Researcher: The surface this nanobody covers on the bacterial ribonuclease P protein component spans two helices, a loop and nearby strands.

Target sequence: MAGTGRFTKSDKLLSRAQFDAVFARKQSVGDRRLTLFFAPNQAGQPRLGLVVSTAFGNAVKRNLFKRRLREIFRRHRALLGAVDVIAMPARHGEARSAGHAELEQSWLALCVKASARGSN

Starting binder: EVQLVESGGGLVQPGGSLRLSCAASGFTFSSYLMSWVRQAPGKGLEWVSYISSSSGTKNYADSVKGRFTISRDNSKNTLYLQMNSLRAEDTASYYCARFGNLPFSKSVWGQGTLVTVSS

Structure prediction before any mutation:
Amino acid sequence: MAGTGRFTKSDKLLSRAQFDAVFARKQSVGDRRLTLFFAPNQAGQPRLGLVVSTAFGNAVKRNLFKRRLREIFRRHRALLGAVDVIAMPARHGEARSAGHAELEQSWLALCVKASARGSN
Amino acid sequence: EVQLVESGGGLVQPGGSLRLSCAASGFTFSSYLMSWVRQAPGKGLEWVSYISSSSGTKNYADSVKGRFTISRDNSKNTLYLQMNSLRAEDTASYYCARFGNLPFSKSVWGQGTLVTVSS
Repeated sequence: MAGTGRFTKSDKLLSRAQFDAVFARKQSVGDRRLTLFFAPNQAGQPRLGLVVSTAFGNAVKRNLFKRRLREIFRRHRALLGAVDVIAMPARHGEARSAGHAELEQSWLALCVKASARGSN
Repeated sequence: EVQLVESGGGLVQPGGSLRLSCAASGFTFSSYLMSWVRQAPGKGLEWVSYISSSSGTKNYADSVKGRFTISRDNSKNTLYLQMNSLRAEDTASYYCARFGNLPFSKSVWGQGTLVTVSS
């Protein structure tokens, strides 16, 4: 499967209800740059939601963060199962100064952290 | 029963090389993405690398890019990690893993193999 170059509607959380459902699961992992929230889904593939508040920065900075996270998600989607993931900048100032490589490192470290917490 | 068993760890001097193996059983190995994760003494888990089921996609942590190579042989149900130009900071227990549906289903982990890089 070689779908690494595309981010389509089927890859996104689109509605407020979908976001609310993920937050309601209260399953999160975080570091100094990034926080990820997880919920299982019935779509059979991973989906991404992005939440970036105006406190993070102006529209240009928020859209750059979102673009980087979409690229990271597309690249590493094979690591995820049938889950919805919401990504948010961490509250620390390190999220604002993090480049693509640092955000990617955080994404992967947080997936490892999440895997270590797996329920029986 | 699903099992992952690592081997190939040991003591090596800085600059040296080791090849780790992970023998998989109890599941259709060729259908799954596989990962290497390490844990240095007194530290948390650090993702090292993963490889897609077909070997079409390989990814590495920045700390190991250019030095480590992940591979697999689906006919032998075996995952590999070739580690070159080893450094003291590579000292860790190395685990192979099949990640589950994060964080909701149990991932399968091996018992680990210790790599010590010491002058």

How should I read the comparisons?

Modeller: All structures and binding effects here are computed, not measured. Each round mutates the template, the best binder so far. Mutated residues are the binder's, and the partners they touch are the target's. Numbering is sequential along each chain, with no antibody scheme.

Researcher: Ser35 grazes target Leu79, while Tyr50 rests on Leu79 and hydrogen-bonds to His76. Does phenylalanine in place of Ser35, with threonine in place of Tyr50, cost us any binding?

Modeller: Yes, predicted binding falls. No reliable pose emerges, but threonine is probably too short to replace the tyrosine's contacts.

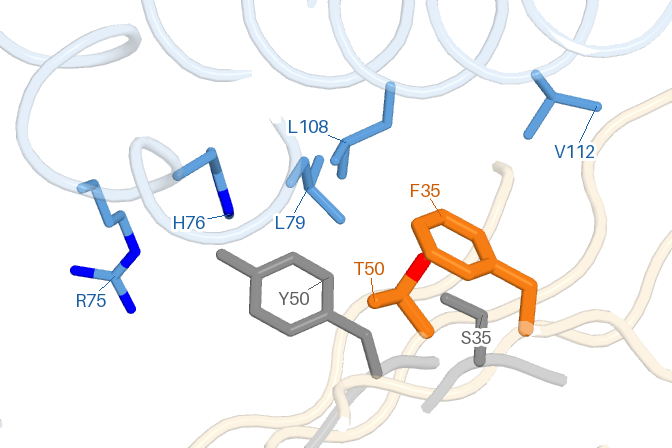
Threonine in place of Tyr50 and phenylalanine in place of Ser35, with old side chains gray, new ones orange, and target residues, including His76 and Leu79, blue. In every panel, a dashed line is a polar contact in that particular model; the text goes by what most predictions agree on, which may be fewer bonds.

Researcher: In CDR3, Phe99 touches Leu79, Val112 and Ser115, and Leu102 touches Cys111 and Ser115. Would asparagine in place of Phe99 and valine in place of Leu102 tighten or loosen the grip?

Modeller: Loosen it, the prediction says. The pose is uncertain, though smaller side chains may cover this largely nonpolar patch poorly.

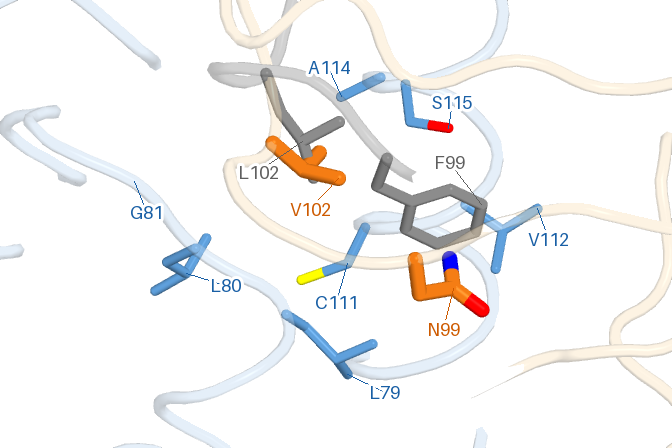
Valine in place of Leu102 and asparagine in place of Phe99, with target Leu79, Cys111 and Val112.

Researcher: Next to Tyr50 on target His76, Asn59 hydrogen-bonds to Arg75. Phe104 covers Gln27, Phe38, Ala39, Pro40 and Val83. Which way does binding move with threonine in place of Tyr50, tyrosine in place of Asn59 and valine in place of Phe104?

Modeller: Sharply downward in the prediction, with no dependable pose. Disturbing two separate contact patches at once may explain the size.

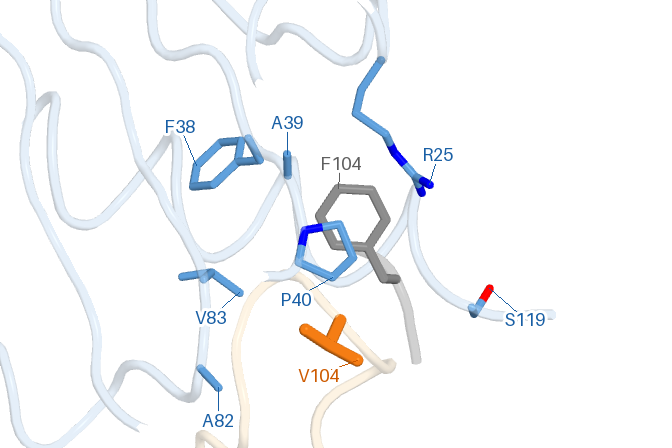
Valine in place of Phe104, with target Phe38, Pro40 and Val83.

Researcher: Take leucine in place of Tyr50 and tyrosine in place of Asn59, both at target His76, plus glycine in place of Ser105, which skims Gly118. Is that preferred over the template?

Modeller: No, the template is predicted to bind better. The binder shifts, Tyr59 meets His76 and Leu108, and Leu50 makes little contact. Losing the hydrogen bonds to His76 and Arg75 probably outweighs the new packing.

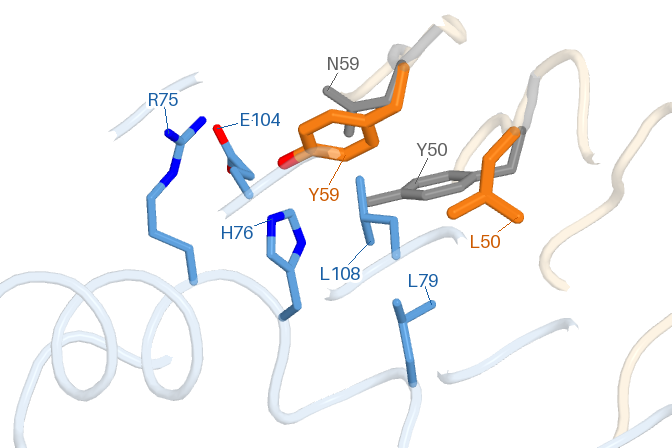
Tyrosine in place of Asn59 and leucine in place of Tyr50, with target Arg75, His76 and Leu108, the old binder overlaid on the new pose.

Researcher: Asn101 touches Gly81, Leu102 lies against Cys111 and Ser115, and Ser107 brushes Ser115. Do lysine in place of Asn101, phenylalanine in place of Leu102 and asparagine in place of Ser107 leave affinity unchanged?

Modeller: No, predicted affinity increases, and this becomes the template. In a shifted pose, Lys101 hydrogen-bonds to Ala78's backbone. Phe102 nestles against Phe38, Leu80 and Cys111, making backbone hydrogen bonds with Leu79 and Gly81. CDR3 seems better seated, though no single mutation can take the credit.

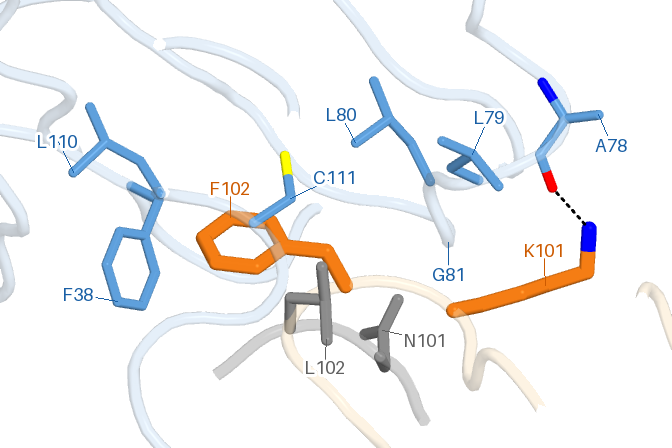
Phenylalanine in place of Leu102 and lysine in place of Asn101, with target Phe38, Ala78, Leu80 and Cys111.

Researcher: Tyr50 still holds His76 and Leu79, and Asn107 lightly touches Val112 and Ser115. Is there a cost to leucine in place of Tyr50 with aspartate in place of Asn107?

Modeller: Yes, a large predicted loss, without a trustworthy pose. Leucine cannot supply tyrosine's hydrogen bond, and aspartate's charge may sit badly near target Val112.

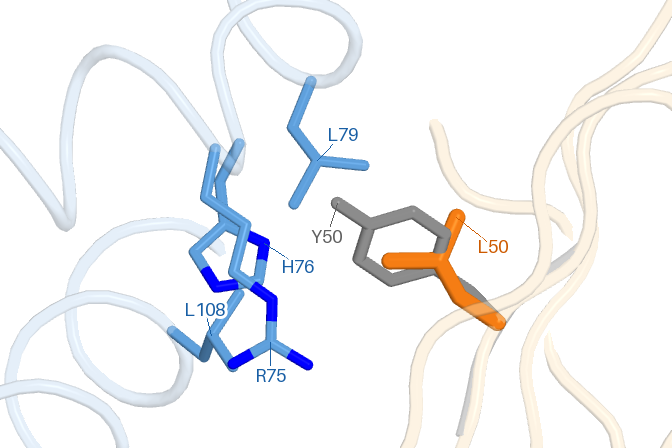
Leucine in place of Tyr50, overlaid on the earlier pose, with target His76 and Leu79.

Researcher: Lys58 has no lasting target contact, and Phe99 sits on Leu79 and Val112. Would isoleucine in place of Lys58 and methionine in place of Phe99 tighten or loosen the grip?

Modeller: Tighten it, as modelled, so both carry forward. Met99 keeps the same partners, and binder Asn107 gains a hydrogen bond to Val112's backbone. Flexible methionine may fit better between the helices, although Ile58, still away from the target, could contribute indirectly.

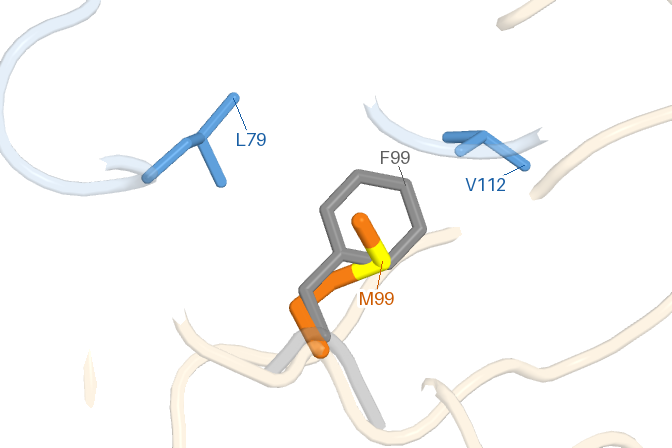
Methionine in place of Phe99, with target Leu79 and Val112.

Researcher: Lys106 grazes Ser115 and Asn120, while Asn107 bonds to the backbones of Val112 and Ser115. Where does binding go with threonine in place of Lys106 and leucine in place of Asn107?

Modeller: Steeply downward, by prediction. Thr106 reaches Ser119 and Leu107 meets Ser115 and Ala116, but that packing apparently cannot repay the lost hydrogen bonds.

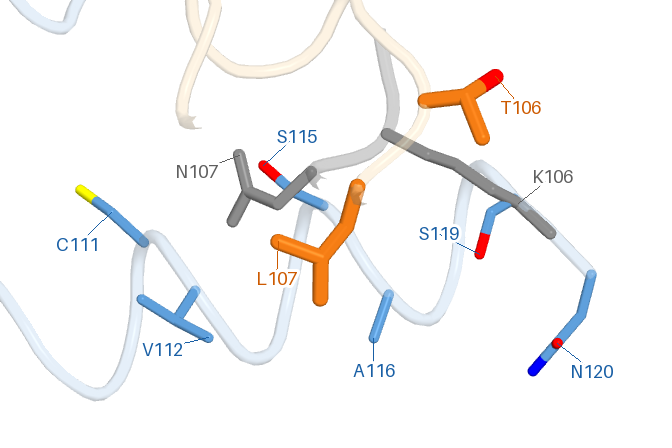
Leucine in place of Asn107 and threonine in place of Lys106, with target Val112, Ser115 and Ser119.

Researcher: Leu33 leans on target Leu79, which Gly100 just reaches. Would arginine in place of Leu33 and arginine in place of Gly100 be preferred?

Modeller: No, the template is expected to bind far better. The variant's placement is unresolved, but two bulky cations plausibly suit that leucine's surroundings poorly.

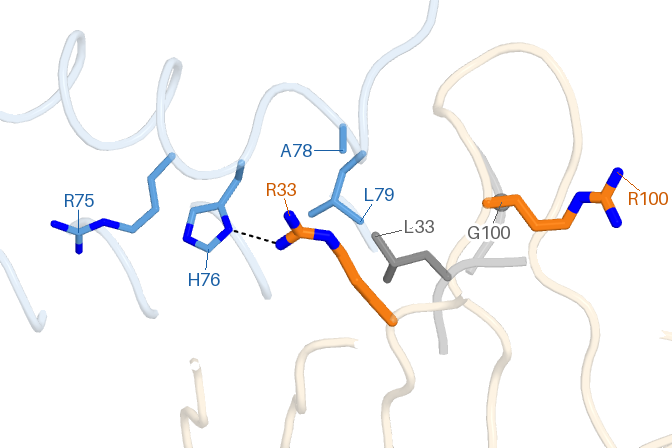
Arginines in place of Leu33 and Gly100, with target Ala78 and Leu79.

Researcher: Tyr50 hydrogen-bonds to His76, and Lys101 to Ala78's backbone. Do phenylalanine in place of Tyr50 and arginine in place of Lys101 leave affinity intact?

Modeller: No, computed affinity drops greatly, and no clear pose remains. Both mutations are conservative, yet phenylalanine lacks the hydroxyl and arginine reshapes the charged tip, so either could break a hydrogen bond.

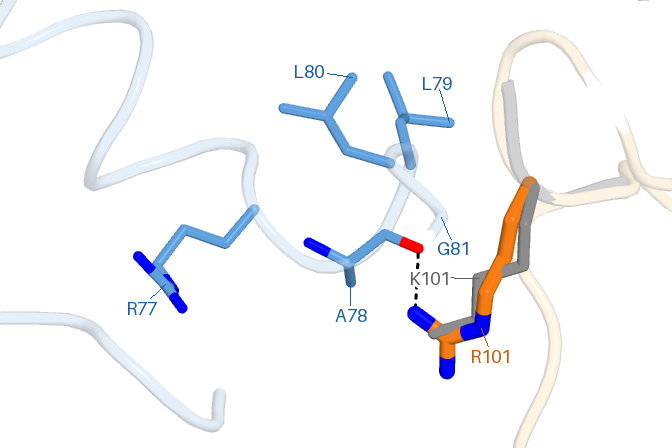
Arginine in place of Lys101, with target Ala78, Leu80 and Gly81.

Researcher: Phe104 now contacts Pro40, Gly81, Ala82 and Val83. Does tyrosine in place of Phe104 cost us anything?

Modeller: No, it gains predicted binding and joins the template. Tyr104 lies across Phe38, Ala39 and Pro40. This lone mutation earns the credit, perhaps by settling the ring better on the strand, since no hydrogen bond appears for its hydroxyl.

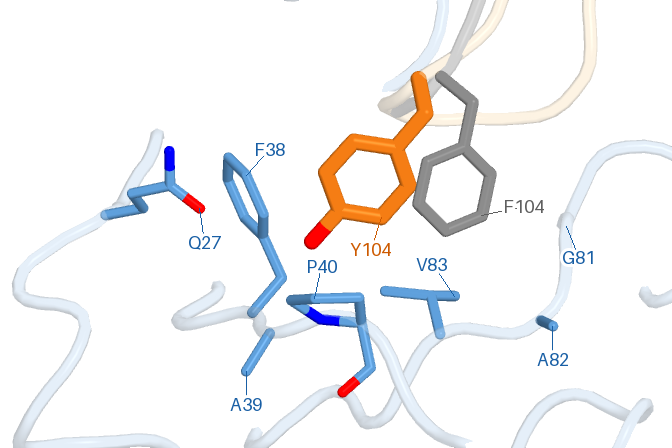
Tyrosine in place of Phe104, with target Phe38, Ala39 and Pro40.

Researcher: Phe102 sits among Val29, Phe38, Leu80, Cys111 and Ala114, Tyr104 covers that strand, and Asn107 bonds to Val112. Would isoleucine in place of Phe102, glutamate in place of Tyr104 and alanine in place of Asn107 tighten or loosen the grip?

Modeller: Loosen it considerably, in the prediction. Ile102 keeps most contacts, while Glu104 and Ala107 find backbone hydrogen bonds with Ala82 and Ser115 respectively. The loss likely reflects the vanished strand packing and bonds to target Val112 and Ala78.

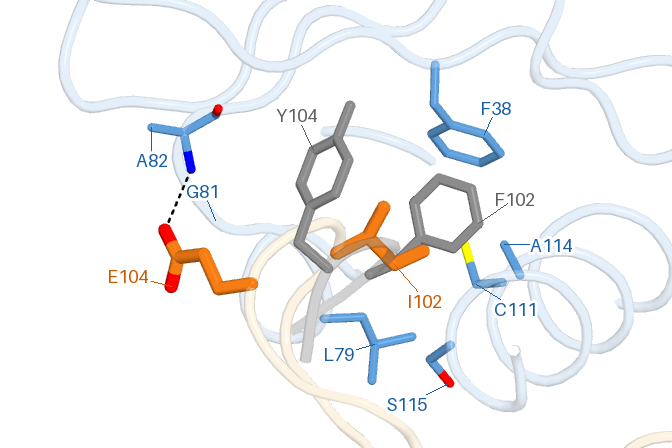
Isoleucine in place of Phe102 and glutamate in place of Tyr104, with target Phe38, Ala82 and Cys111.

Researcher: Gly100 skims Leu79, Tyr104 spans Phe38 to Pro40, and Ser105 brushes Ser115. Which direction does binding take with aspartate in place of Gly100, alanine in place of Tyr104 and tyrosine in place of Ser105?

Modeller: Far downward, as computed. Tyr105 finds Arg117, but Asp100 and Ala104 hardly engage, and binder Asn107 loses its bond to Val112. A ring at 105 seemingly cannot offset these losses.

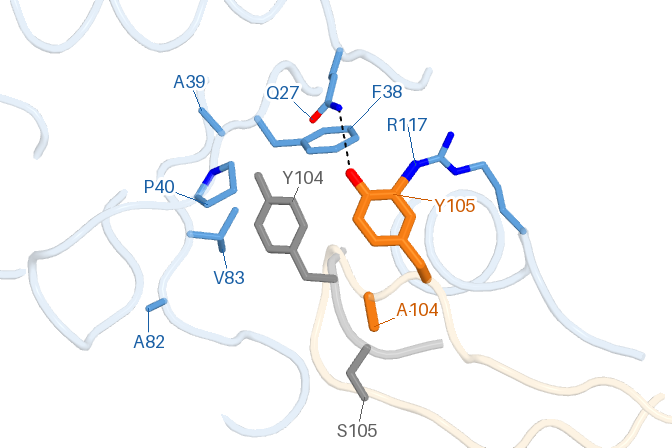
Alanine in place of Tyr104 and tyrosine in place of Ser105, with target Phe38, Pro40 and Arg117.

Researcher: Consider arginine in place of Lys101, phenylalanine in place of Tyr104 and serine in place of Asn107, whose current partners include Ala78, Phe38 and Val112 respectively. Would that variant be preferred?

Modeller: No, the template's predicted binding is much stronger. Phe104 touches Ala39, Pro40 and Val83, but Arg101 and Ser107 make only glancing contacts. Losing both hydrogen bonds probably compounds the cost of giving up tyrosine.

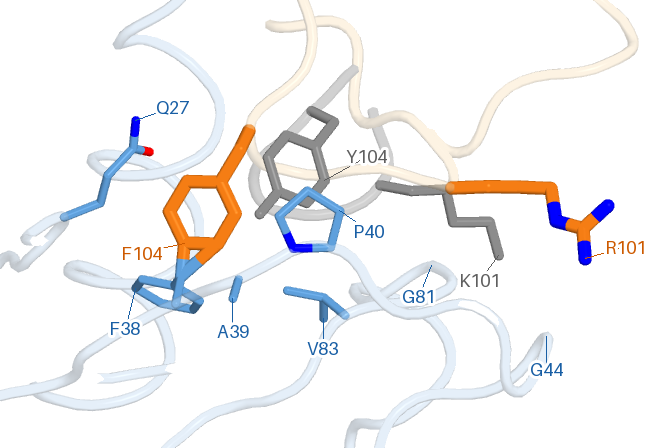
Phenylalanine in place of Tyr104 and arginine in place of Lys101, with target Phe38, Pro40 and Gly81.

Researcher: Ser55 has no consistent partner, and Ser105 only grazes Ser115. Do glycine in place of Ser55 and glutamine in place of Ser105 leave affinity intact?

Modeller: Yes, predicted affinity is about the same, and the template stays. Neither new residue engages the target any further, which suggests these positions are peripheral.

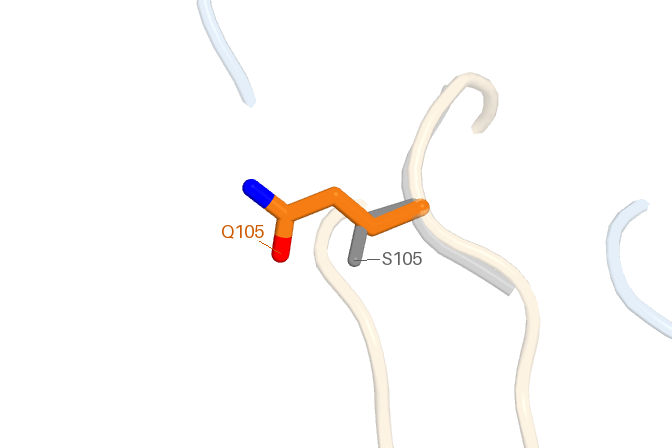
Glutamine in place of Ser105, with no target residue near enough to draw.

Researcher: Tyr50 holds His76 and Leu79, while Phe102 and Tyr104 share target Phe38. Do arginine in place of Tyr50, tryptophan in place of Phe102 and leucine in place of Tyr104 cost us binding?

Modeller: Yes, predicted binding suffers heavily. With three aromatic contacts altered and no credible pose, the cause is unclear, though tryptophan may overfill its pocket.

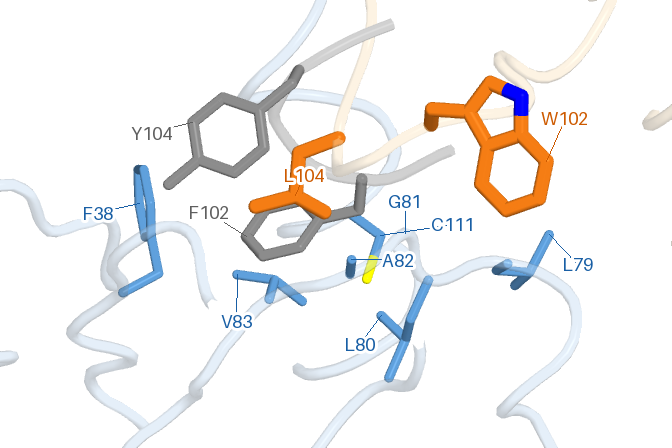
Tryptophan in place of Phe102 and leucine in place of Tyr104, overlaid on the earlier pose, with target Phe38, Leu80 and Cys111.

Researcher: Would leucine in place of Tyr50, at target His76, and tyrosine in place of Phe102, against Leu80 and Cys111, tighten or loosen the grip?

Modeller: The modelled grip loosens greatly. The binder shifts, and Leu50 retains Leu79 but loses His76. Tyr102 keeps its backbone bonds, yet leaves Val29, Leu80 and Cys111 for Val83 and Ser115. Its hydroxyl may be unwelcome in the nonpolar pocket, but Leu50 could also be responsible.

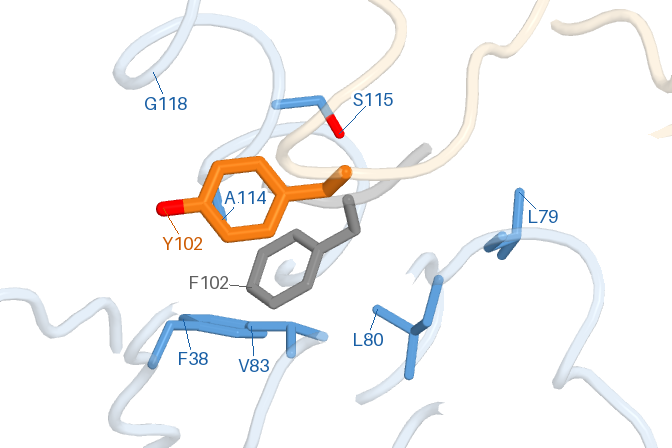
Tyrosine in place of Phe102, with target Phe38, Val83 and Ala114.

Researcher: Tyr104 rests on Phe38, Ala39 and Pro40. Which way does binding move with aspartate in place of Tyr104?

Modeller: Downward, the prediction says. Asp104 keeps no stable contact, probably because a short, charged side chain cannot cover this nonpolar surface.

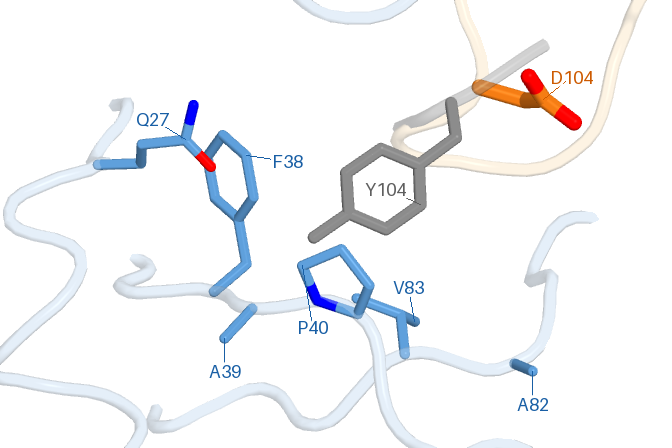
Aspartate in place of Tyr104, with target Phe38, Ala39 and Pro40.

Researcher: Which design is best overall?

Modeller: The template from round eleven, carrying Ile58, Met99, Lys101, Phe102, Tyr104 and Asn107. It is predicted to bind far better than the start, with moderate confidence in its interface.

Final binder: EVQLVESGGGLVQPGGSLRLSCAASGFTFSSYLMSWVRQAPGKGLEWVSYISSSSGTINYADSVKGRFTISRDNSKNTLYLQMNSLRAEDTASYYCARMGKFPYSKNVWGQGTLVTVSS

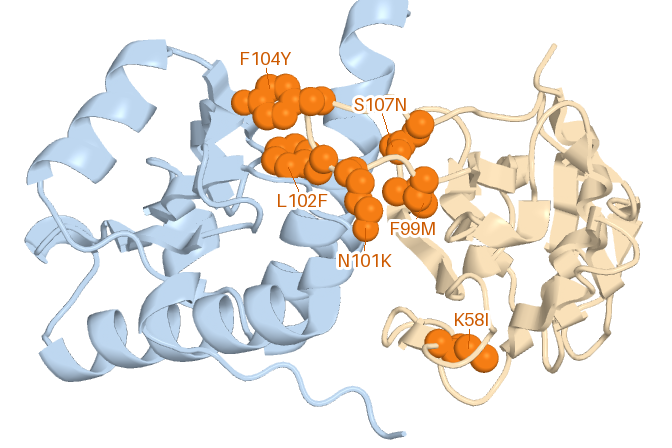
The final complex, with the target pale blue, the binder pale orange and side chains that differ from the start as orange spheres.

Researcher: What does this target want from a binder?

Modeller: The predictions favor nonpolar packing edged with hydrogen bonds. In CDR3, that means phenylalanine at 102 in the pocket around target Phe38, Leu80 and Cys111, and an aromatic ring at 104, preferably tyrosine, on the adjoining strand. Binder Met99 bridges target Leu79 and Val112, while binder Lys101 and Asn107 bond to the target's backbone.

Along the helices, the predictions favor keeping binder Leu33 on Leu79, Trp47 on Leu108, Asn59 bonded to Arg75 and Tyr50 bonded to His76. Every variant lacking Tyr50 fares worse, although only position 104 is ever mutated alone, so the other preferences are less certain.

They argue against bulky charges beside target Leu79, small or acidic residues at binder position 104, and trading away the hydrogen bonds at binder positions 50, 101 and 107, even for chemically similar side chains.